Designing a minibinder against a DUF4160 protein from Dyadobacter

The binder covers a mixed surface on its target, a DUF4160 domain-containing protein from Dyadobacter. One face of a target helix presents acidic, polar and hydrophobic side chains, and neighboring strands and loops complete the site.

The target sequence is: MPKILEYFGIVFYFYSNDHLPIHVHVSYNEFETVFEIFFEEGKLKEVRLRDVPGIEALPAVQFKEARKVIEAYAEVIVNRWTDFFVLKKKVSIIKITKRL

The starting minibinder, 93 residues long, is: SAKFAGMSIEELEAEMERRIKALIRKNPSIYEKVPLLPKMYELFMKAKAGEAEESEIDEVEAEIEPDEFAGSLLQLVAIIRTMRAANRARRAQ

Here is the predicted structure of the unmutated complex.
Amino acid sequence: MPKILEYFGIVFYFYSNDHLPIHVHVSYNEFETVFEIFFEEGKLKEVRLRDVPGIEALPAVQFKEARKVIEAYAEVIVNRWTDFFVLKKKVSIIKITKRL
Amino acid sequence: SAKFAGMSIEELEAEMERRIKALIRKNPSIYEKVPLLPKMYELFMKAKAGEAEESEIDEVEAEIEPDEFAGSLLQLVAIIRTMRAANRARRAQ
């Protein structure tokens, strides 16, 4: 389950399944939310949220920060998803050190 | 196709990967609807290693259905054939 992004303690990772829609697990401390990413015509069209059973969702502050990261890095996320699931490549974490 | 002729092995690999990523970004559903796509990448890597036969490429091409993805997938086949030709030319030196 590779970590793909980190932003001020917020960790973004792919889970083991390749089911569509493309989804990113986002964790902060004990909290976690799944962000489903909808692309069409090379553009991010929608982001939907899904709870992780048995885990509390991200607090409001971390949710807003995570959404900013996903919107800014959506293409990177999909390209890394493709690297991992289609091209069978290892993916490394990108640490985002600048405030968005 | 002549558009890929003259590309280095490294350029062909980058182009193959770029086009697959673009397809997924355009319509991620291609991943589930066209299970041929991962097979095409595997065949490309086989061609890069000098291990792909023309008959294998012909078989993959024959699996392409006449749908909205066909044109894009045929371009990937052209890249695979170009990689194979480039590898053979390099070995003849």
């Amino acid at each position: 389950m590779p970590k793909i992004l980190e932003y001020f303690g917020i960790v973004f990772y792919f889970y083991s399944n390749d089911h569509l829609p493309i989804h990113v697990h986002v964790s902060y401390n004990e909290f976690e939310t799944v962000f489903e990413i909808f692309f069409e015509e090379g553009k991010l069209k929608e982001v939907r949220l899904r709870d992780v059973p048995g885990i509390e969702a991200l607090p409001a502050v971390q949710f807003k920060e995570a959404r900013k990261v996903i919107e800014a890095y959506a293409e990177v996320i999909v390209n890394r998803w493709t690297d991992f699931f289609v091209l069978k490549k290892k993916v490394s974490i990108i640490k985002i050190t600048k405030r968005l | 196709s002549a558009k890929f002729a003259g590309m280095s092995i490294e350029e062909l690999e980058a182009e193959m990967e770029r086009r697959i990523k673009a397809l997924i970004r355009k319509n991620p559903s291609i991943y589930e609807k066209v299970p041929l796509l991962p097979k095409m990448y595997e065949l490309f890597m086989k061609a890069k290693a000098g291990e792909a036969e023309e008959s294998e490429i012909d078989e993959v091409e024959a699996e392409i259905e006449p749908d909205e993805f066909a044109g894009s997938l045929l371009q990937l086949v052209a890249i695979i054939r170009t990689m194979r030709a480039a590898n053979r030319a390099r070995r003849a030196q």

The binder's first helix lies against the target helix. Binder Glu17, Lys21 and Arg25 form salt bridges with target Lys89, Asp83 and Glu75 respectively, while binder Ile20 and Ile24 rest on target Leu87 and Trp81. The second binder helix adds contacts through Pro28, Tyr31, Glu32 and Tyr41.

The structures and binding effects described here all come from a predictive model, with none measured in a laboratory. Each trial modifies the running best, initially the starting design, and is compared with it.

Trial 1 combines R25L in the first helix with E32K in the second, and predicted affinity rises. Leu25 gives up arginine's salt bridge to target Glu75 and hydrogen bond to Asn79, but adds packing against Phe39. Lys32 loses glutamate's hydrogen bond to the backbone of target Leu20, and binder Ile24 gains contact with target Thr82 and Val86. Either substitution could be responsible, and both enter the running best.

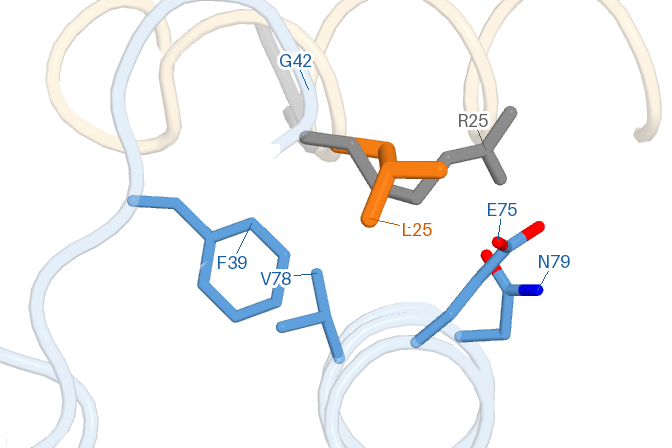
R25L is shown with the old side chain in gray, the new one in orange, and target residues including Phe39, Glu75 and Asn79 in blue. The close-ups each come from a single predicted structure, whose polar contacts are dashed; some don't hold up in repeat predictions, and the text doesn't count them.

Trial 2, K32L, is predicted to impair binding. Lys32 only grazes target Leu20, whereas leucine packs against it. Pairing two hydrophobic side chains looks reasonable, so the contacts do not explain the loss. Lys32 stays.

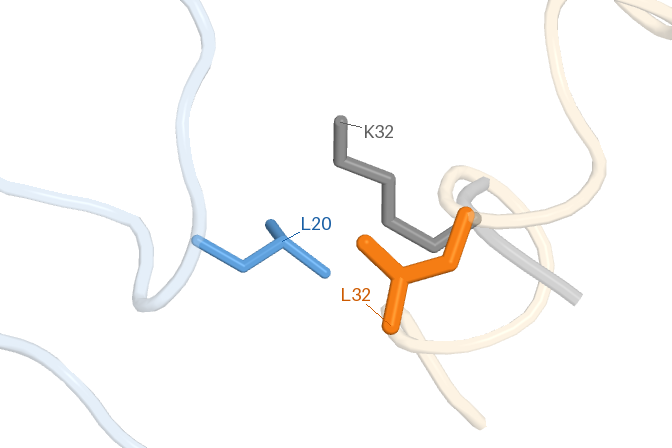
K32L is shown beside target Leu20.

Trial 3 places I20M and I24F in the first helix, and the variant is predicted to bind worse. Met20 still meets target Leu87, but Phe24 keeps only Thr82 and loses isoleucine's contacts with Trp81 and Val86. The rigid ring may fit this spot poorly, although the methionine could also contribute. Both isoleucines are retained.

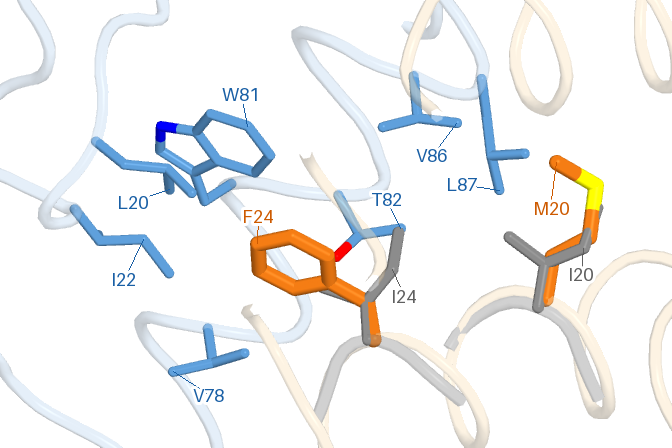
I24F and I20M appear with target Trp81, Thr82, Val86 and Leu87.

In trial 4, with E17M and K21S, predicted affinity falls sharply. The substitutions remove the charges that pair with target Lys89 and Asp83. The model cannot place this variant reliably on the target, so its new contacts are unknown, and it is set aside.

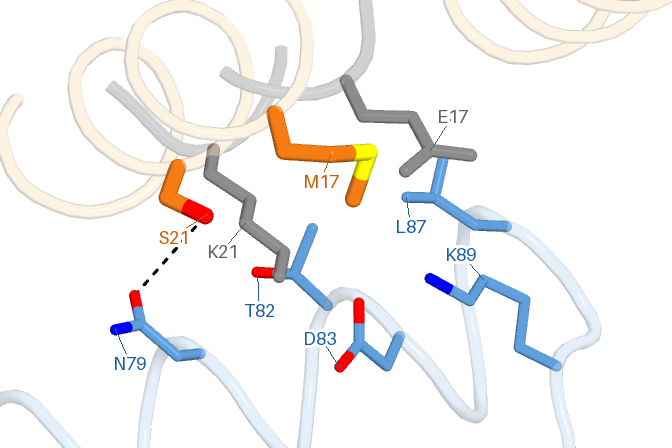
K21S and E17M are shown near target Asp83, Leu87 and Lys89.

Trial 5 introduces A2S, E11Q, K21R and N27R, and predicted affinity is essentially unchanged. Binder positions 2 and 11 have no consistent contact with the target. Arg21 preserves the salt bridge to target Asp83 and hydrogen-bonds to the Asn79 backbone, but approaches the positive Lys89. Arg27, in the loop between the binder helices, gains a salt bridge to target Glu41. Gains and costs may cancel, and none of the four is kept.

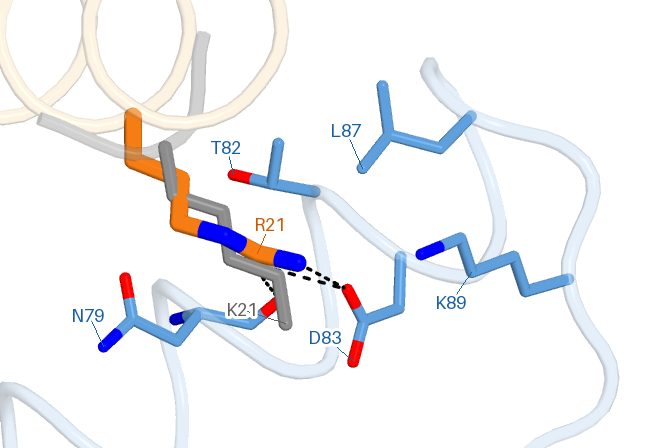
K21R is drawn with target Asn79, Asp83 and Lys89.

Trial 6, L25F, is computed to be strongly unfavorable. Phenylalanine touches target Phe39, Glu75 and Val78, as leucine does, and also reaches Gly42. Meanwhile, the backbone hydrogen bond between binder Lys26 and target Gly42 disappears. The bulky ring may crowd this target loop, and Leu25 remains.

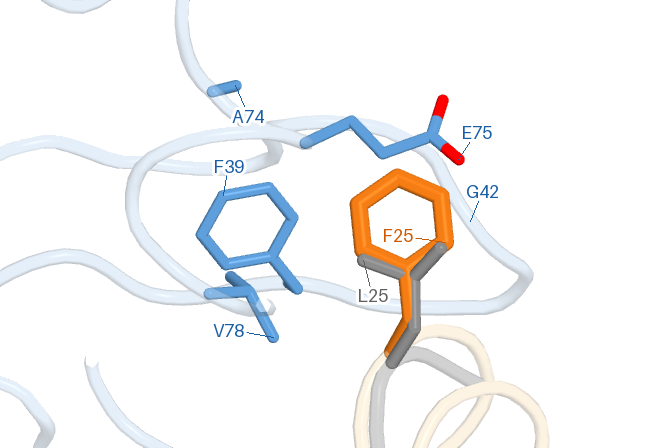
L25F is shown among target Phe39, Gly42, Glu75 and Val78.

Trial 7 brings together E17D, K21I, L25H and Y31E, which are predicted to diminish binding greatly. They shorten the acid facing target Lys89, remove the charge facing Asp83, and replace two packing side chains with more polar ones. No dependable bound arrangement emerges, and the loss cannot be assigned to any one substitution. The running best stands.

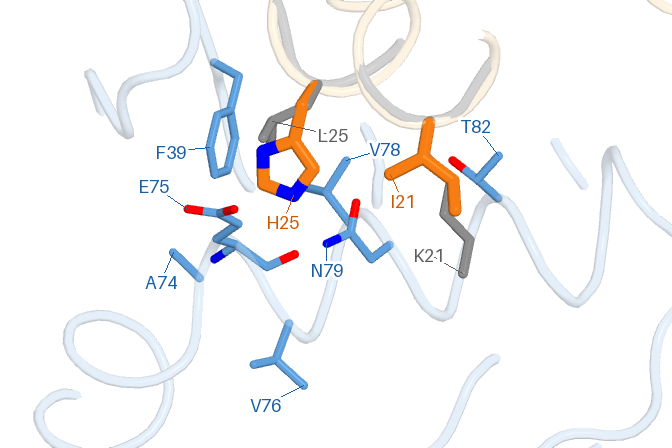
L25H and K21I, laid onto the earlier design's pose, appear near target Phe39, Glu75, Asn79 and Thr82.

With Y31R in trial 8, predicted affinity falls. On the second helix, Tyr31 hydrogen-bonds to target Asp18 and lies against Trp81 and Val86. Arginine forms a salt bridge with Asp18 and keeps Trp81, but both it and binder Ile24 lose contact with Val86. The new charge pair apparently does not repay the lost packing, so tyrosine is kept.

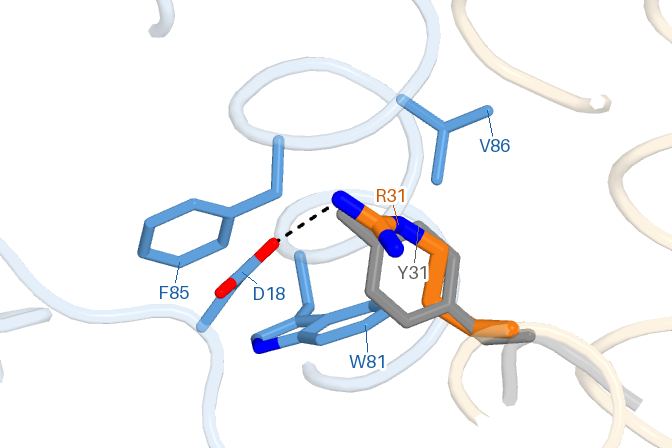
Y31R is shown with target Asp18, Trp81 and Val86.

Trial 9 makes K21G, and the variant is predicted to bind far worse. Lysine rests on target Thr82 and pairs with Asp83, whereas glycine scarcely reaches Thr82 and has no charge to offer. Glycine also tends to destabilize helices, so the cost may come from both lost contacts and a less stable first helix. Lys21 stays.

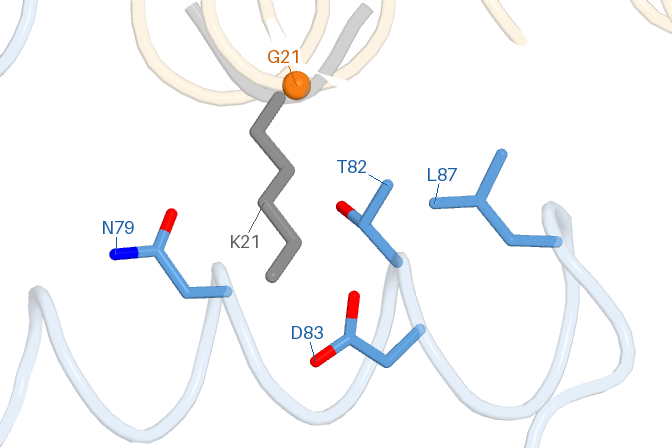
K21G appears opposite target Thr82 and Asp83.

Trial 10, E17L, is predicted to impair binding severely. Leucine maintains contact with target Leu87 but cannot form the salt bridge to Lys89. A few contacts shift elsewhere, yet the simplest inference is that this position needs its negative charge as well as its packing. Glu17 is retained.

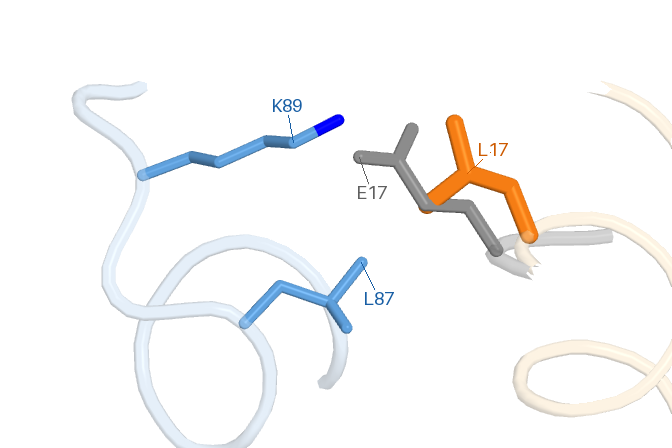
E17L is drawn beside target Leu87 and Lys89.

Trial 11, L25K, is predicted to boost binding. Lysine's hydrocarbon stem keeps leucine's packing against target Phe39 and Val78, while its charged tip pairs with Glu75 and hydrogen-bonds to Asn79. Its backbone also bonds to that of target Glu41 and Gly42. Although binder Ile24 loses some packing, lysine seems to suit both the nonpolar and the acidic parts of this site. The original arginine makes similar polar contacts, but its removal is coupled to E32K in trial 1, which hides its separate effect. Lys25 joins the running best.

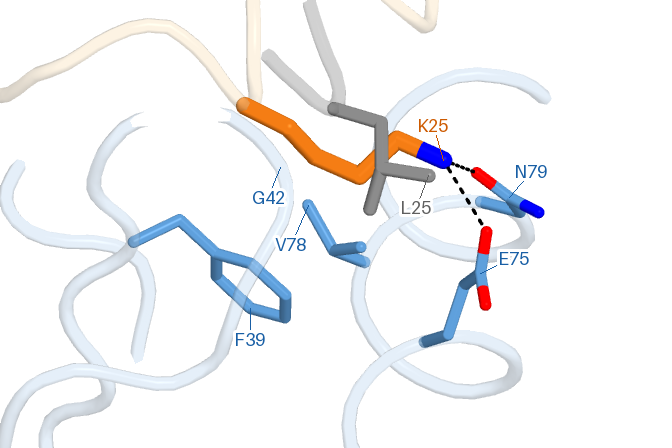
L25K is shown with target Phe39, Glu75, Val78 and Asn79.

In trial 12, K25Y, predicted affinity falls steeply. Tyrosine lies against target Phe39, Gly42 and Glu75 and hydrogen-bonds to the Gly42 backbone, but the salt bridge to Glu75 and the contacts with Val78 and Asn79 are gone. Together with L25F, this suggests that an aromatic ring fits poorly here. Lys25 remains.

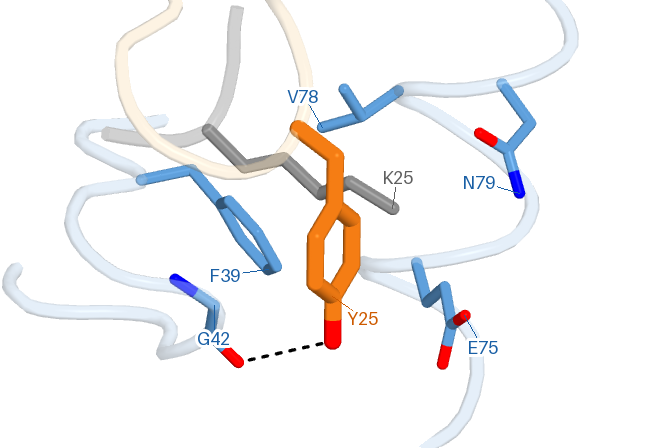
K25Y appears among target Phe39, Gly42, Glu75 and Asn79.

Trial 13 pairs K21L with K26R and is computed to be highly unfavorable. Leu21 touches target Val78 and Asn79 but forfeits the salt bridge to Asp83. Arg26 keeps a backbone hydrogen bond to target Glu41 while losing lysine's salt bridge and packing there, and binder Lys25 loses its bond to target Asn79. The result agrees with a need for positive charge at position 21, though K26R may share the blame. Neither is adopted.

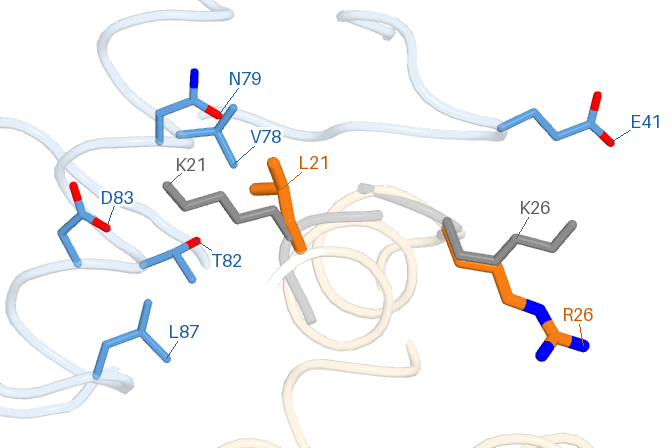
K21L and K26R are shown with target Glu41, Val78, Asn79 and Asp83.

Trial 14 changes the second helix with P28R, Y31I, K32G and P38A, and the set is predicted to improve binding. Pro28 only brushes target Phe38 and Phe39, whereas Arg28 lies against Phe38 and forms salt bridges with Glu40 and Glu46, despite the nearby positive Arg48. Tyr31, which in the running best now rests on target Leu20 and Pro21, gives way to an isoleucine against Trp81. Binder position 32 has no lasting contact before or after, and Ala38 keeps proline's contact with target Val86.

The new salt bridges are a plausible source of the gain, and replacing two prolines may also help the helix, but no substitution is isolated. All four are carried forward.

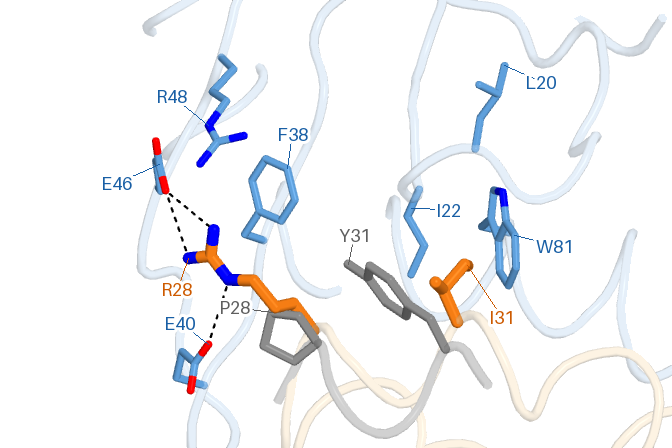
P28R and Y31I are drawn with target Phe38, Glu40, Glu46, Arg48 and Trp81.

Trial 15 applies I24V, K25H, R28M and I31V, and the variant is predicted to bind much worse. Both valines find hydrophobic partners, including target Trp81, and Met28 settles against target Ile22 and Phe39. His25 keeps the hydrogen bond to target Asn79. However, the salt bridges to target Glu75, Glu40 and Glu46 all vanish, which probably outweighs the added packing. The running best is unchanged.

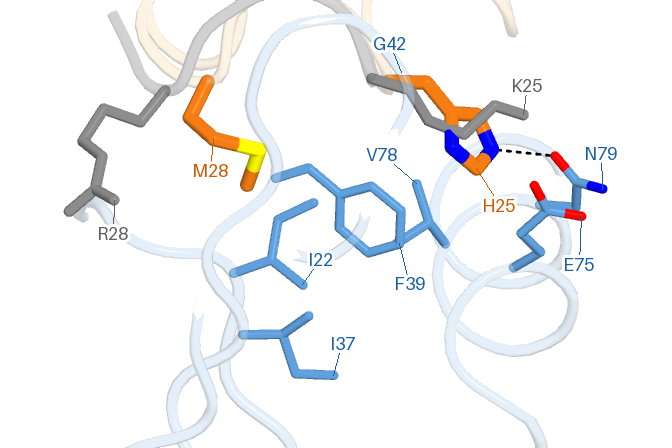
K25H and R28M appear with target Ile22, Phe39, Glu75 and Asn79.

Trial 16, K25E, is predicted to diminish binding sharply. The backbone hydrogen bond to target Gly42 survives, but the contacts with Phe39, Val78 and Asn79 do not. A negative side chain now sits near target Glu75, so an attraction has probably become a repulsion. Lys25 is kept.

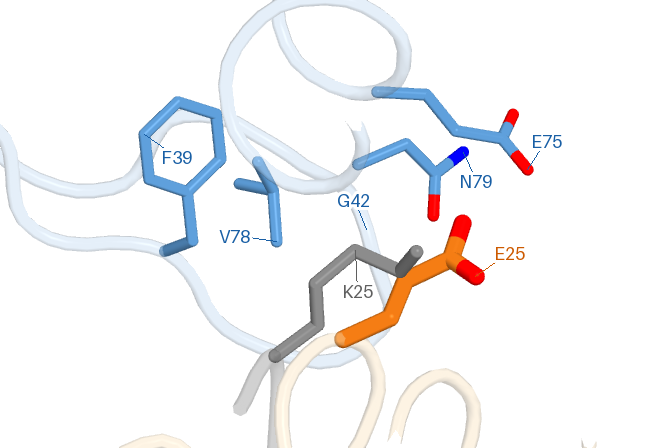
K25E is shown near target Gly42, Glu75, Val78 and Asn79.

With N27V and R28F in trial 17, predicted affinity falls. Binder position 27 only skims target Phe39 and Glu40 with either side chain. Phe28 preserves the packing against target Phe38 but cannot pair with Glu40 or Glu46, and binder Ile31 shifts from target Trp81 to Ile22. This supports a role for the charge of Arg28, although an effect of valine on the binder loop cannot be excluded. Both substitutions are dropped.

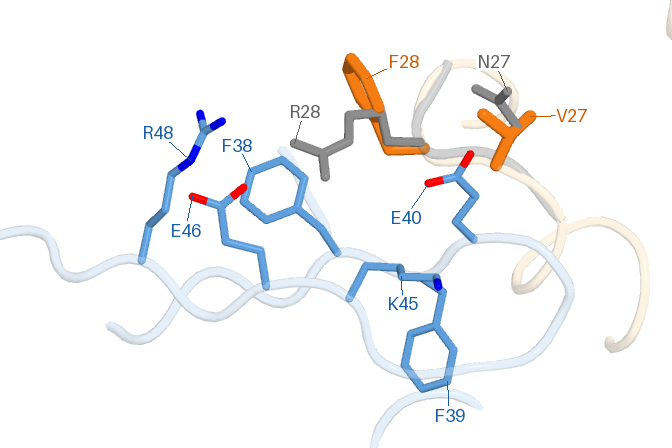
R28F and N27V are drawn beside target Phe38, Phe39, Glu40 and Glu46.

Trial 18, I31M, leaves predicted affinity about level. Methionine trades isoleucine's contact with target Trp81 for Leu20 and Ile22, while binder Ile24 takes up packing against Trp81. This hydrophobic patch seems to accept more than one arrangement, and Ile31 stays.

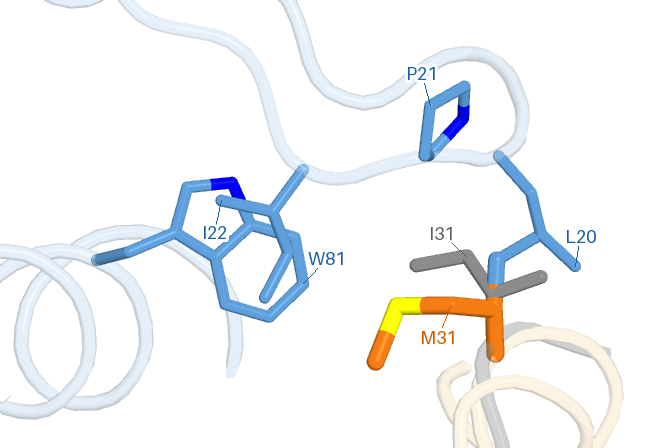
I31M is shown with target Leu20, Ile22 and Trp81.

The overall best is the design from trial 14, which is predicted to bind far better than the starting design and has a confidently modelled interface. Relative to the start, it carries R25K, P28R, Y31I, E32G and P38A.

Its sequence is: SAKFAGMSIEELEAEMERRIKALIKKNRSIIGKVPLLAKMYELFMKAKAGEAEESEIDEVEAEIEPDEFAGSLLQLVAIIRTMRAANRARRAQ

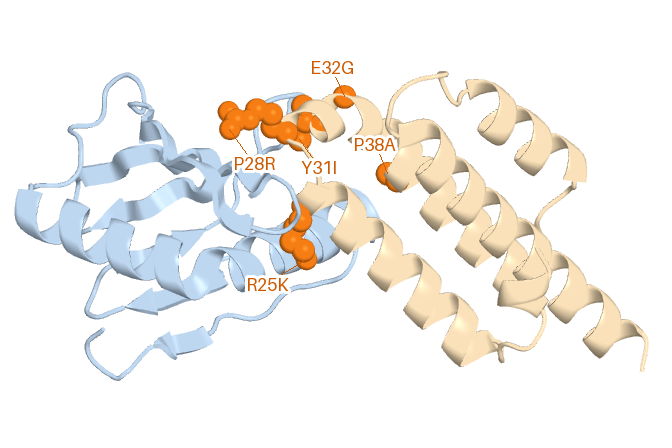
The final complex shows the target in pale blue and the binder in pale orange, with side chains that differ from the start as orange spheres.

Against this target, the predictions favor a row of complementary charges on the binder's first helix. Position 17 calls for glutamate facing target Lys89, and position 21 for lysine, or apparently arginine, facing target Asp83. At position 25 the favored residue is lysine, which packs against target Phe39 and Val78 while reaching Glu75 and Asn79. On the second helix, Arg28 extends the pattern to target Glu40 and Glu46, though its support comes only from combined substitutions.

Around these charges, the favored design keeps hydrophobic contacts: binder Ile20 and Tyr41 on target Leu87, binder Ile31 and Val34 on target Trp81, and binder Ala38 on target Val86. Methionine serves about equally well at position 31. The predictions argue against aromatic or acidic residues at binder position 25, glycine at 21, arginine at 31 and leucine at 32. They also discourage trading the salt bridges at positions 17, 21 and 28 for hydrophobic packing alone.